# Design review: a nanobody against a halobacterial output domain

The starting design was a 116-residue nanobody (VHH), modelled with its framework face and binding loops against the helices and strands of a halobacterial output domain-containing protein from Natronosalvus. All structures and outcomes here were computed, not measured in an experiment.

Target sequence: MGSHYRPVDGESPTLAVVQAVATAAGRQPEDLEPLYDSIDGGALDGVLEGGGDVRVRFEFAGFDVDVTLEEVRLTERA

Starting design: EVQLVESGGGQVETGGSLRLSCQASGSILSLDTLAWFRQRPGKEREFVATINTASDKKTYGSSVKGRFTISRDNAKSTVYLQMNSLKPEDTAVYYCYANKGKKGSWGQGTQVTVSS

Backbone model:
Amino acid sequence: MGSHYRPVDGESPTLAVVQAVATAAGRQPEDLEPLYDSIDGGALDGVLEGGGDVRVRFEFAGFDVDVTLEEVRLTERA
Amino acid sequence: EVQLVESGGGQVETGGSLRLSCQASGSILSLDTLAWFRQRPGKEREFVATINTASDKKTYGSSVKGRFTISRDNAKSTVYLQMNSLKPEDTAVYYCYANKGKKGSWGQGTQVTVSS
């Protein structure tokens, strides 16, 4: 089942991804595996906030994550 | 702003190796993160590898872990991607990326084609 999350005002892409995954998994953000093991958060934020209309895909915490400045989409992996 | 120029792309057979280079216009020590992304035909731009300039921590996408290695040469202001055990699904345009805070720069990309 897929999920869709819209970042809150001022929320970085990194924070939005962590919040979206935590909510989808029914867990607290601090209980997730480190995002840094899947993607560098500074690079993710930089890529998306750099204004290039970029969509980034990666795997994190059992989800396929597809993220832009405007949304985080999650698809649970089998 | 930093400028990035990739090189080393080309055609290689399955199981082969290539080494990509990315030359930065200034010192890479002044940047926070150096990275490689790729865009496969018809797909979104995908994370491949990062290296943090301060900690030297390296992170890899799951599809390339164990096969690709990111590295750098600070004296040459260059970041590298060593690609081994290449597969047809690695065919893509590979982009160098670097950032300082929220300021990021992309290279123009270099084509890698892996033939079966």

Numbering is sequential along each chain and follows no antibody scheme. From the binder's framework, Phe37, Phe47 and Trp106 covered a hydrophobic patch of target Ile39, Val47 and Val56, while Glu44 formed a salt bridge with target Arg55. CDR1 touched target Ala43, CDR2 lay along target Tyr36, Ile39 and Asp40, and Tyr97 of CDR3 hydrogen-bonded to the backbone of target Gly46 and Val47.

A script chose the replacements, all in the binder. Each mutant was compared with the baseline, the best design up to that point.

## 1. Thr59→Tyr

Thr59, in CDR2, touched only target Ile39. Introducing tyrosine was predicted to raise binding greatly, and this mutant became the baseline.

Tyr59 lay against target Tyr36, Ser38, Ile39 and Asp40 and hydrogen-bonded to the Tyr36 backbone. Elsewhere, binder Asn52 gained a hydrogen bond to target Asp40 and binder Arg45 a backbone bond with target Asp53, while the bond to target Gly46 was lost. The ring probably covered surface beyond threonine's reach, with its hydroxyl fixing it in place.

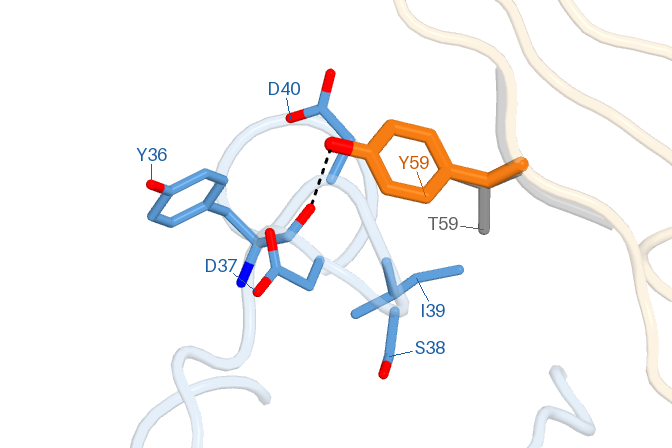
Thr59→Tyr beside target Tyr36 through Asp40, with the old binder overlaid on the new pose, the old side chain gray, the new one orange and target residues blue. These views use one predicted model apiece and draw its polar contacts as dashes; a bond that most other predictions lack is treated as absent in the text.

## 2. Lys57→Ile

In the new baseline, Lys57 of CDR2 rested against target Tyr36 and Asp37. Swapping in isoleucine left a weaker predicted binder.

Ile57 made no lasting target contact, and binder Phe47 came away from target Ile39. A short, branched hydrocarbon probably lacked the reach and charge suited to this acidic spot.

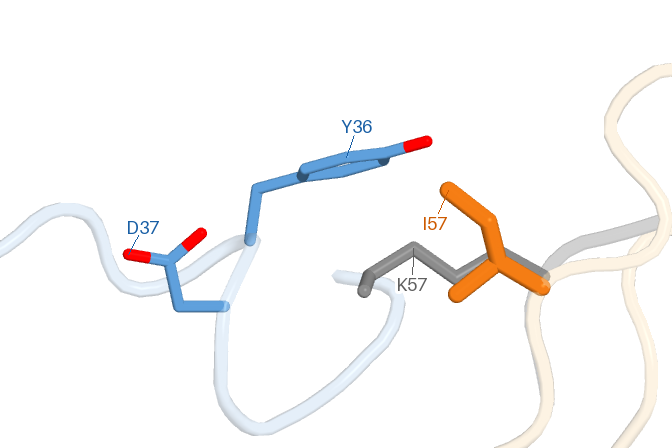
Lys57→Ile beside target Tyr36 and Asp37.

## 3. Tyr59→Phe

Binder Tyr59 combined ring contacts with a hydrogen bond to the target's Tyr36 backbone. With phenylalanine there, the binder underperformed the baseline in the predictions.

Phe59 touched the same target residues but could not form the bond, and binder Lys57 lost contact with target Asp37. Because the two side chains differ only by a hydroxyl, that group appeared to matter.

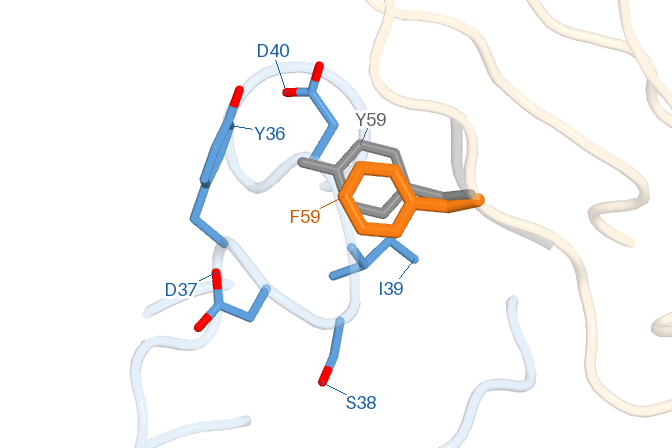
Tyr59→Phe with target Tyr36 through Asp40.

## 4. Tyr59→Lys

This replacement put a flexible, positive chain where the ring had met target Ile39 and Asp40. Predicted binding dropped steeply.

No reliable pose emerged, leaving no contacts to interpret. The nearby target aspartates apparently did not make charge a substitute for tyrosine.

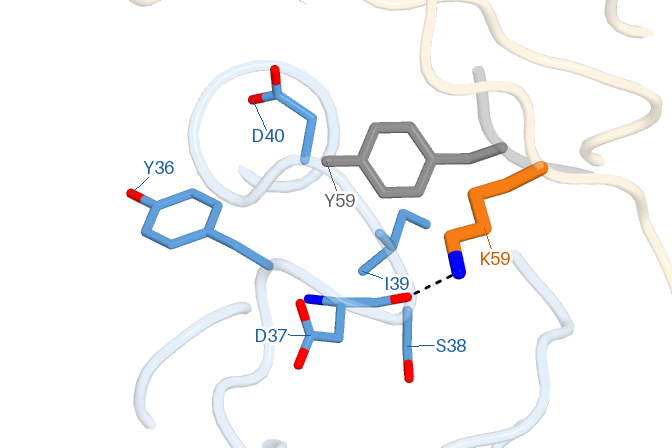
Tyr59→Lys with target Tyr36 through Asp40.

## 5. Tyr59→Arg

Arginine offered a flat, charged group in place of the ring lying along target Ser38 to Asp40. Introducing it was predicted to lower binding greatly.

The model again could not place the binder with confidence. Flatness and hydrogen-bond donors seemed insufficient on a long, flexible chain.

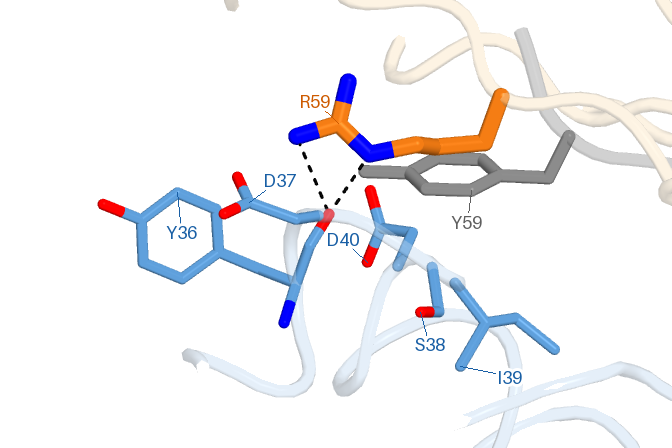
Tyr59→Arg with target Tyr36 through Asp40.

## 6. Tyr59→Asn

A small, neutral amide replaced the tyrosine bonded to the target's Tyr36 backbone. The swap left a weaker predicted binder.

Asn59 hydrogen-bonded to the backbone of target Tyr36 and Asp37 and touched Ser38 and Ile39, but no longer lay against Tyr36 or Asp40. Despite new polar contacts nearby, the framework lost its backbone bonds with target Arg55 and Arg57. Keeping the bond to Tyr36 may have limited the damage.

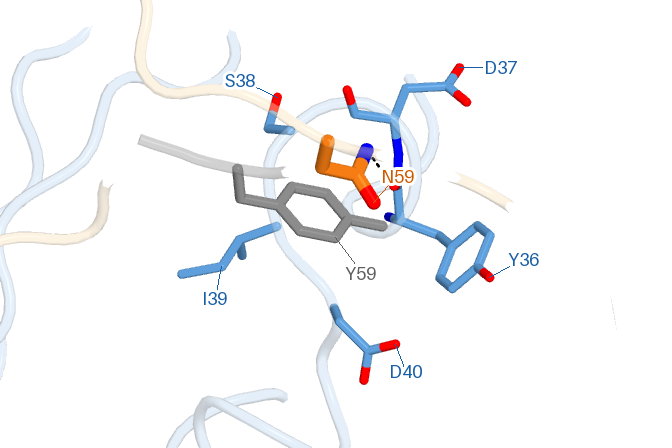
Tyr59→Asn with target Tyr36 through Asp40.

## 7. Gly104→Pro

Gly104, in CDR3, had no persistent contact with the target. With proline there, the binder was predicted to outperform the baseline, and Pro104 was carried forward with Tyr59.

The proline only grazed target Gly50, too little to explain the gain. Its ring restricts backbone motion and may have steadied the loop.

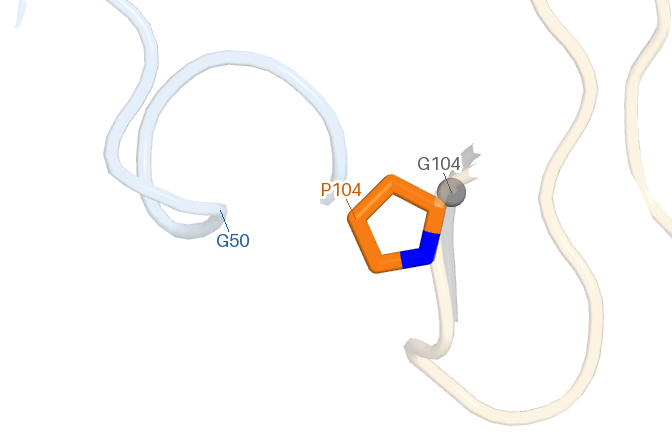
Gly104→Pro near target Gly50.

## 8. Lys57→Arg

Binder Lys57 leaned on target Tyr36 and Asp37. Given arginine, predicted binding stayed about level, and the baseline kept lysine.

Arg57 still touched target Tyr36, adding a hydrogen bond to its backbone and a salt bridge with target Asp37. Such polar contacts compete with water, which may explain why they brought no clear gain.

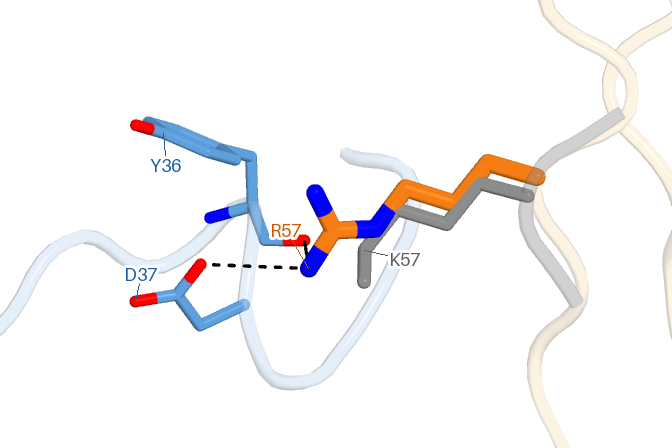
Lys57→Arg beside target Tyr36 and Asp37.

## 9. Lys100→Arg

Lys100, in CDR3, had no regular partner on the target. Introducing arginine was predicted to leave binding intact, and the baseline stood.

Arg100 found no partner either, consistent with a conservative change away from the interface.

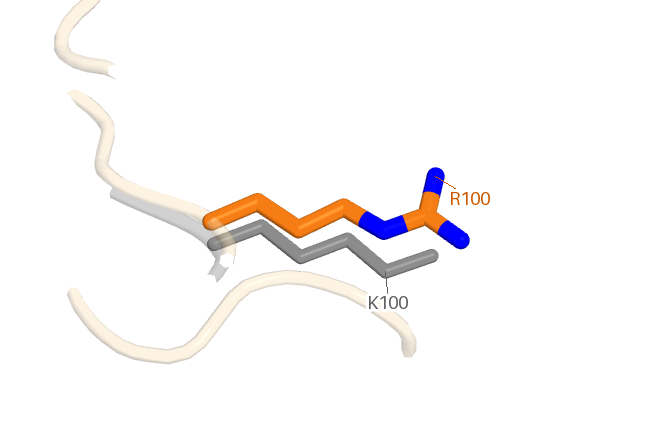
Lys100→Arg, with no target residue near enough to draw.

## 10. Tyr59→Asp

This mutant placed a short acid where tyrosine had contacted target Tyr36 and Ser38 through Asp40. The swap left a far weaker predicted binder.

Asp59 touched target Ile39 and bonded to the backbone of target Asp40, but sat near that residue's negative charge. Contacts shifted elsewhere too, including the loss of binder Phe47's hold on Ile39. Repulsion probably compounded the loss of the ring.

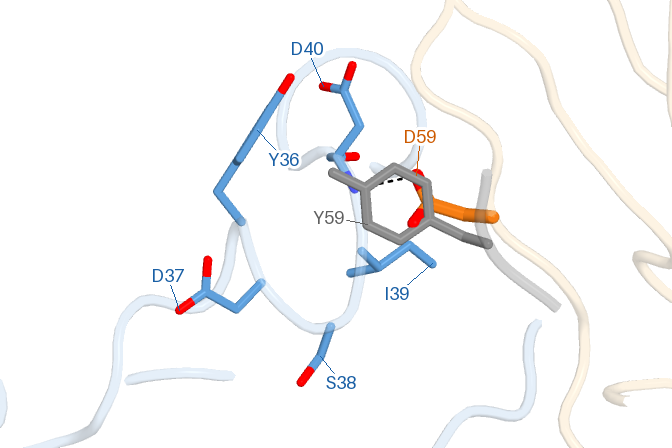
Tyr59→Asp with target Tyr36 through Asp40.

## 11. Asn52→His + Tyr59→Phe

In CDR2, Asn52 hydrogen-bonded to target Asp40, and Tyr59 to the backbone of target Tyr36. The double mutant fell far below the baseline in the predictions.

Both bonds vanished and the pose shifted: His52 met target Ala43, while Phe59 lay against target Ile39, Val56 and Phe58. Binder Arg45 lost its backbone bonds with target Asp53 and Arg55. Phe59 alone had cost less on an earlier baseline, suggesting that histidine added harm, though it was never tried alone.

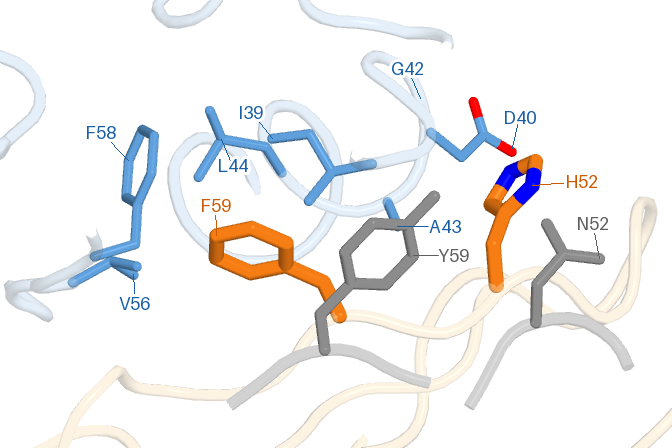
Asn52→His + Tyr59→Phe among target residues including Ile39, Asp40, Ala43, Val56 and Phe58.

## 12. Tyr59→Ile

Isoleucine brought a branched hydrocarbon to the ring's site beside target Ile39. Computed binding dropped sharply.

No dependable pose was found. Hydrophobicity alone seemed inadequate without either an aromatic face or a hydrogen-bonding group.

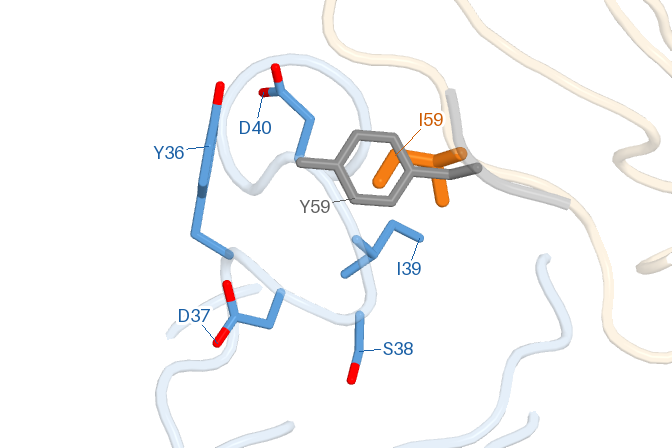
Tyr59→Ile with target Tyr36 through Asp40.

## 13. Tyr59→Gln

Glutamine, one carbon longer than asparagine, replaced the tyrosine bonded to target Tyr36. Introducing it was predicted to lower binding greatly.

The binder's placement was uncertain, so contacts could not explain why it fared worse than asparagine. The extra length may have misplaced the amide.

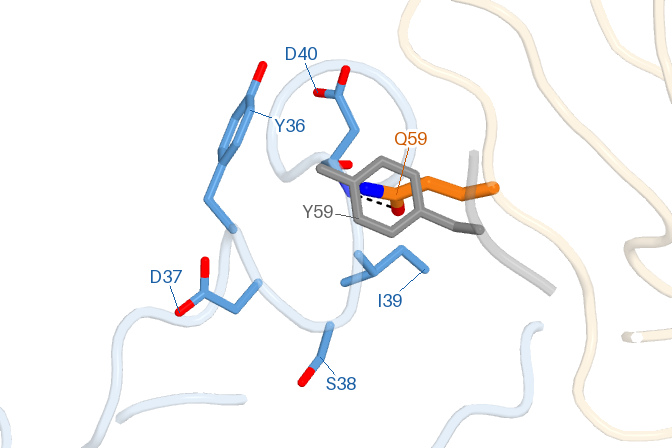
Tyr59→Gln with target Tyr36 through Asp40.

## 14. Thr33→Val + Lys57→Arg

Thr33 of CDR1 touched target Ala43, and binder Lys57 touched target Tyr36 and Asp37. Swapping in valine and arginine left a stronger predicted binder, and both joined the baseline.

Val33 stayed on Ala43, while Arg57 rested on Tyr36 and formed a salt bridge with Asp37. In CDR3, Lys102 paired with target Glu49 and Pro104 settled against target Gly50, although binder Trp106 left target Val47. Arginine alone had been neutral, so valine probably made the difference, by itself or together with arginine. Trading a hydroxyl for a methyl would suit a nonpolar neighbor such as alanine.

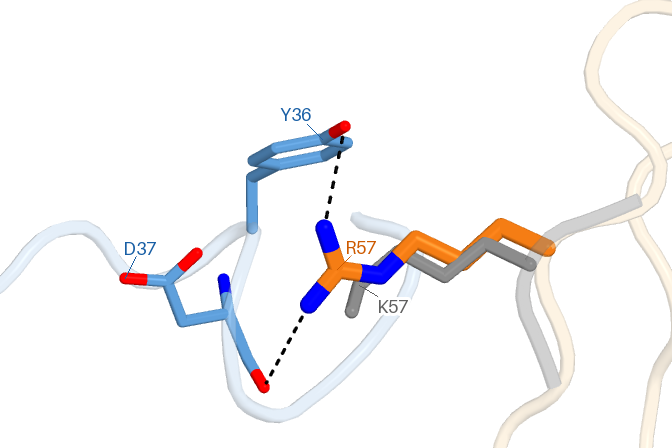
Lys57→Arg beside target Tyr36 and Asp37.

## 15. Pro104→Lys

Binder Pro104 now sat against target Gly50. With lysine there, the binder was predicted to underperform the baseline.

Lys104 kept that contact and added a hydrogen bond to the Gly50 backbone, but binder Lys102 lost its salt bridge with target Glu49. This fitted the idea that proline helped by shaping the loop.

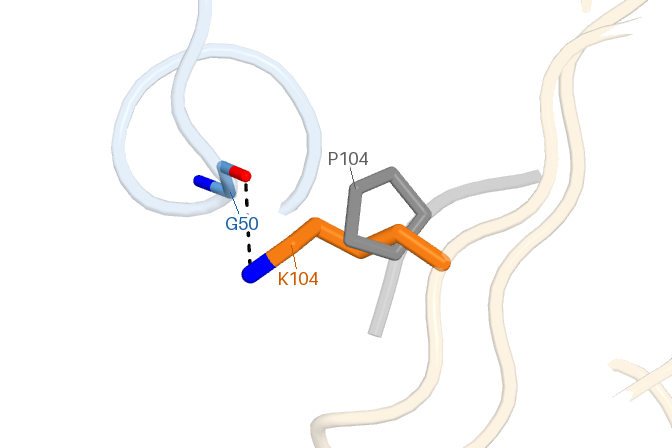
Pro104→Lys near target Gly50.

## 16. Val33→Thr + Tyr59→Thr

These replacements restored two starting residues, where valine had touched target Ala43 and tyrosine had spanned the stretch from target Tyr36 to Asp40. Predicted binding dropped steeply.

Thr33 only brushed Ala43, Thr59 reached just target Ile39, and binder Arg57 lost its salt bridge with target Asp37. The first mutant suggested that losing tyrosine accounted for much of this, but the two effects were not separated here.

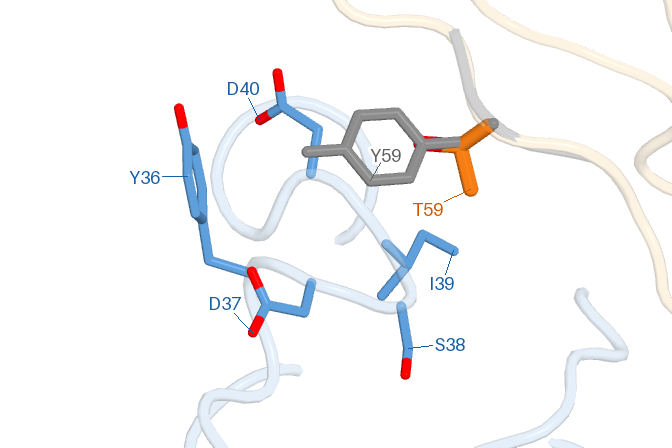
Tyr59→Thr with target Tyr36 through Asp40.

## 17. Asn52→Met + Lys102→Phe

Binder Asn52 hydrogen-bonded to target Asp40, and binder Lys102 paired with target Glu49. Introducing methionine and phenylalanine was predicted to lower binding greatly.

The model gave no trustworthy pose. Depriving two target acids of polar partners was a plausible cause, though neither replacement could be singled out.

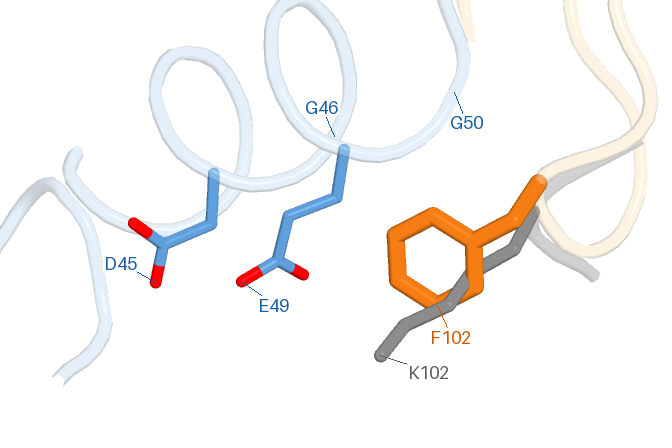
Lys102→Phe with target Asp45, Gly46, Glu49 and Gly50.

## The final design and what the predictions favored

The best design was mutant 14, carrying Thr33→Val + Lys57→Arg + Thr59→Tyr + Gly104→Pro. It was predicted to bind far better than the start, with a confidently modelled interface.

Final design: EVQLVESGGGQVETGGSLRLSCQASGSILSLDVLAWFRQRPGKEREFVATINTASDRKYYGSSVKGRFTISRDNAKSTVYLQMNSLKPEDTAVYYCYANKGKKPSWGQGTQVTVSS

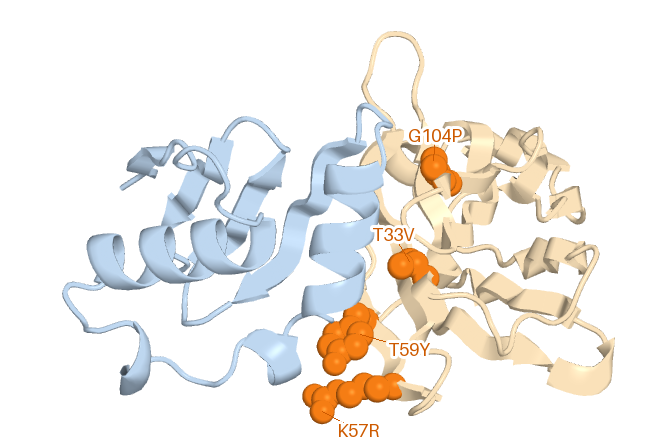
The whole final complex, with the target pale blue, the binder pale orange and side chains that differ from the start as orange spheres.

Above all, the predictions favored tyrosine at binder position 59, with its ring along target Ser38 to Asp40 and a hydrogen bond to the Tyr36 backbone. Phenylalanine and asparagine each preserved part of that role and fared worse. Lysine, arginine, aspartate, isoleucine, glutamine and threonine fared far worse.

Around that anchor, the favored design gave target acids polar partners: binder Arg57 for Asp37, Asn52 for Asp40 and Lys102 for Glu49. Lysine did about as well at 57, while evidence for 52 and 102 came only from double mutants. The predictions also favored proline at 104 and, alongside Arg57, a small nonpolar valine at 33.

The framework, never varied, carried much of the remaining interface. Its Phe37, Phe47 and Trp106, with Tyr97 of CDR3, covered target Ile39, Val47, Val54 and Val56. Backbone hydrogen bonds and salt bridges held it along the target strand from Arg55 to Glu59.

The predictions argued against replacing Tyr59, exchanging Pro104 for a flexible residue, or putting hydrophobic side chains where the binder's polar residues met the target's acids.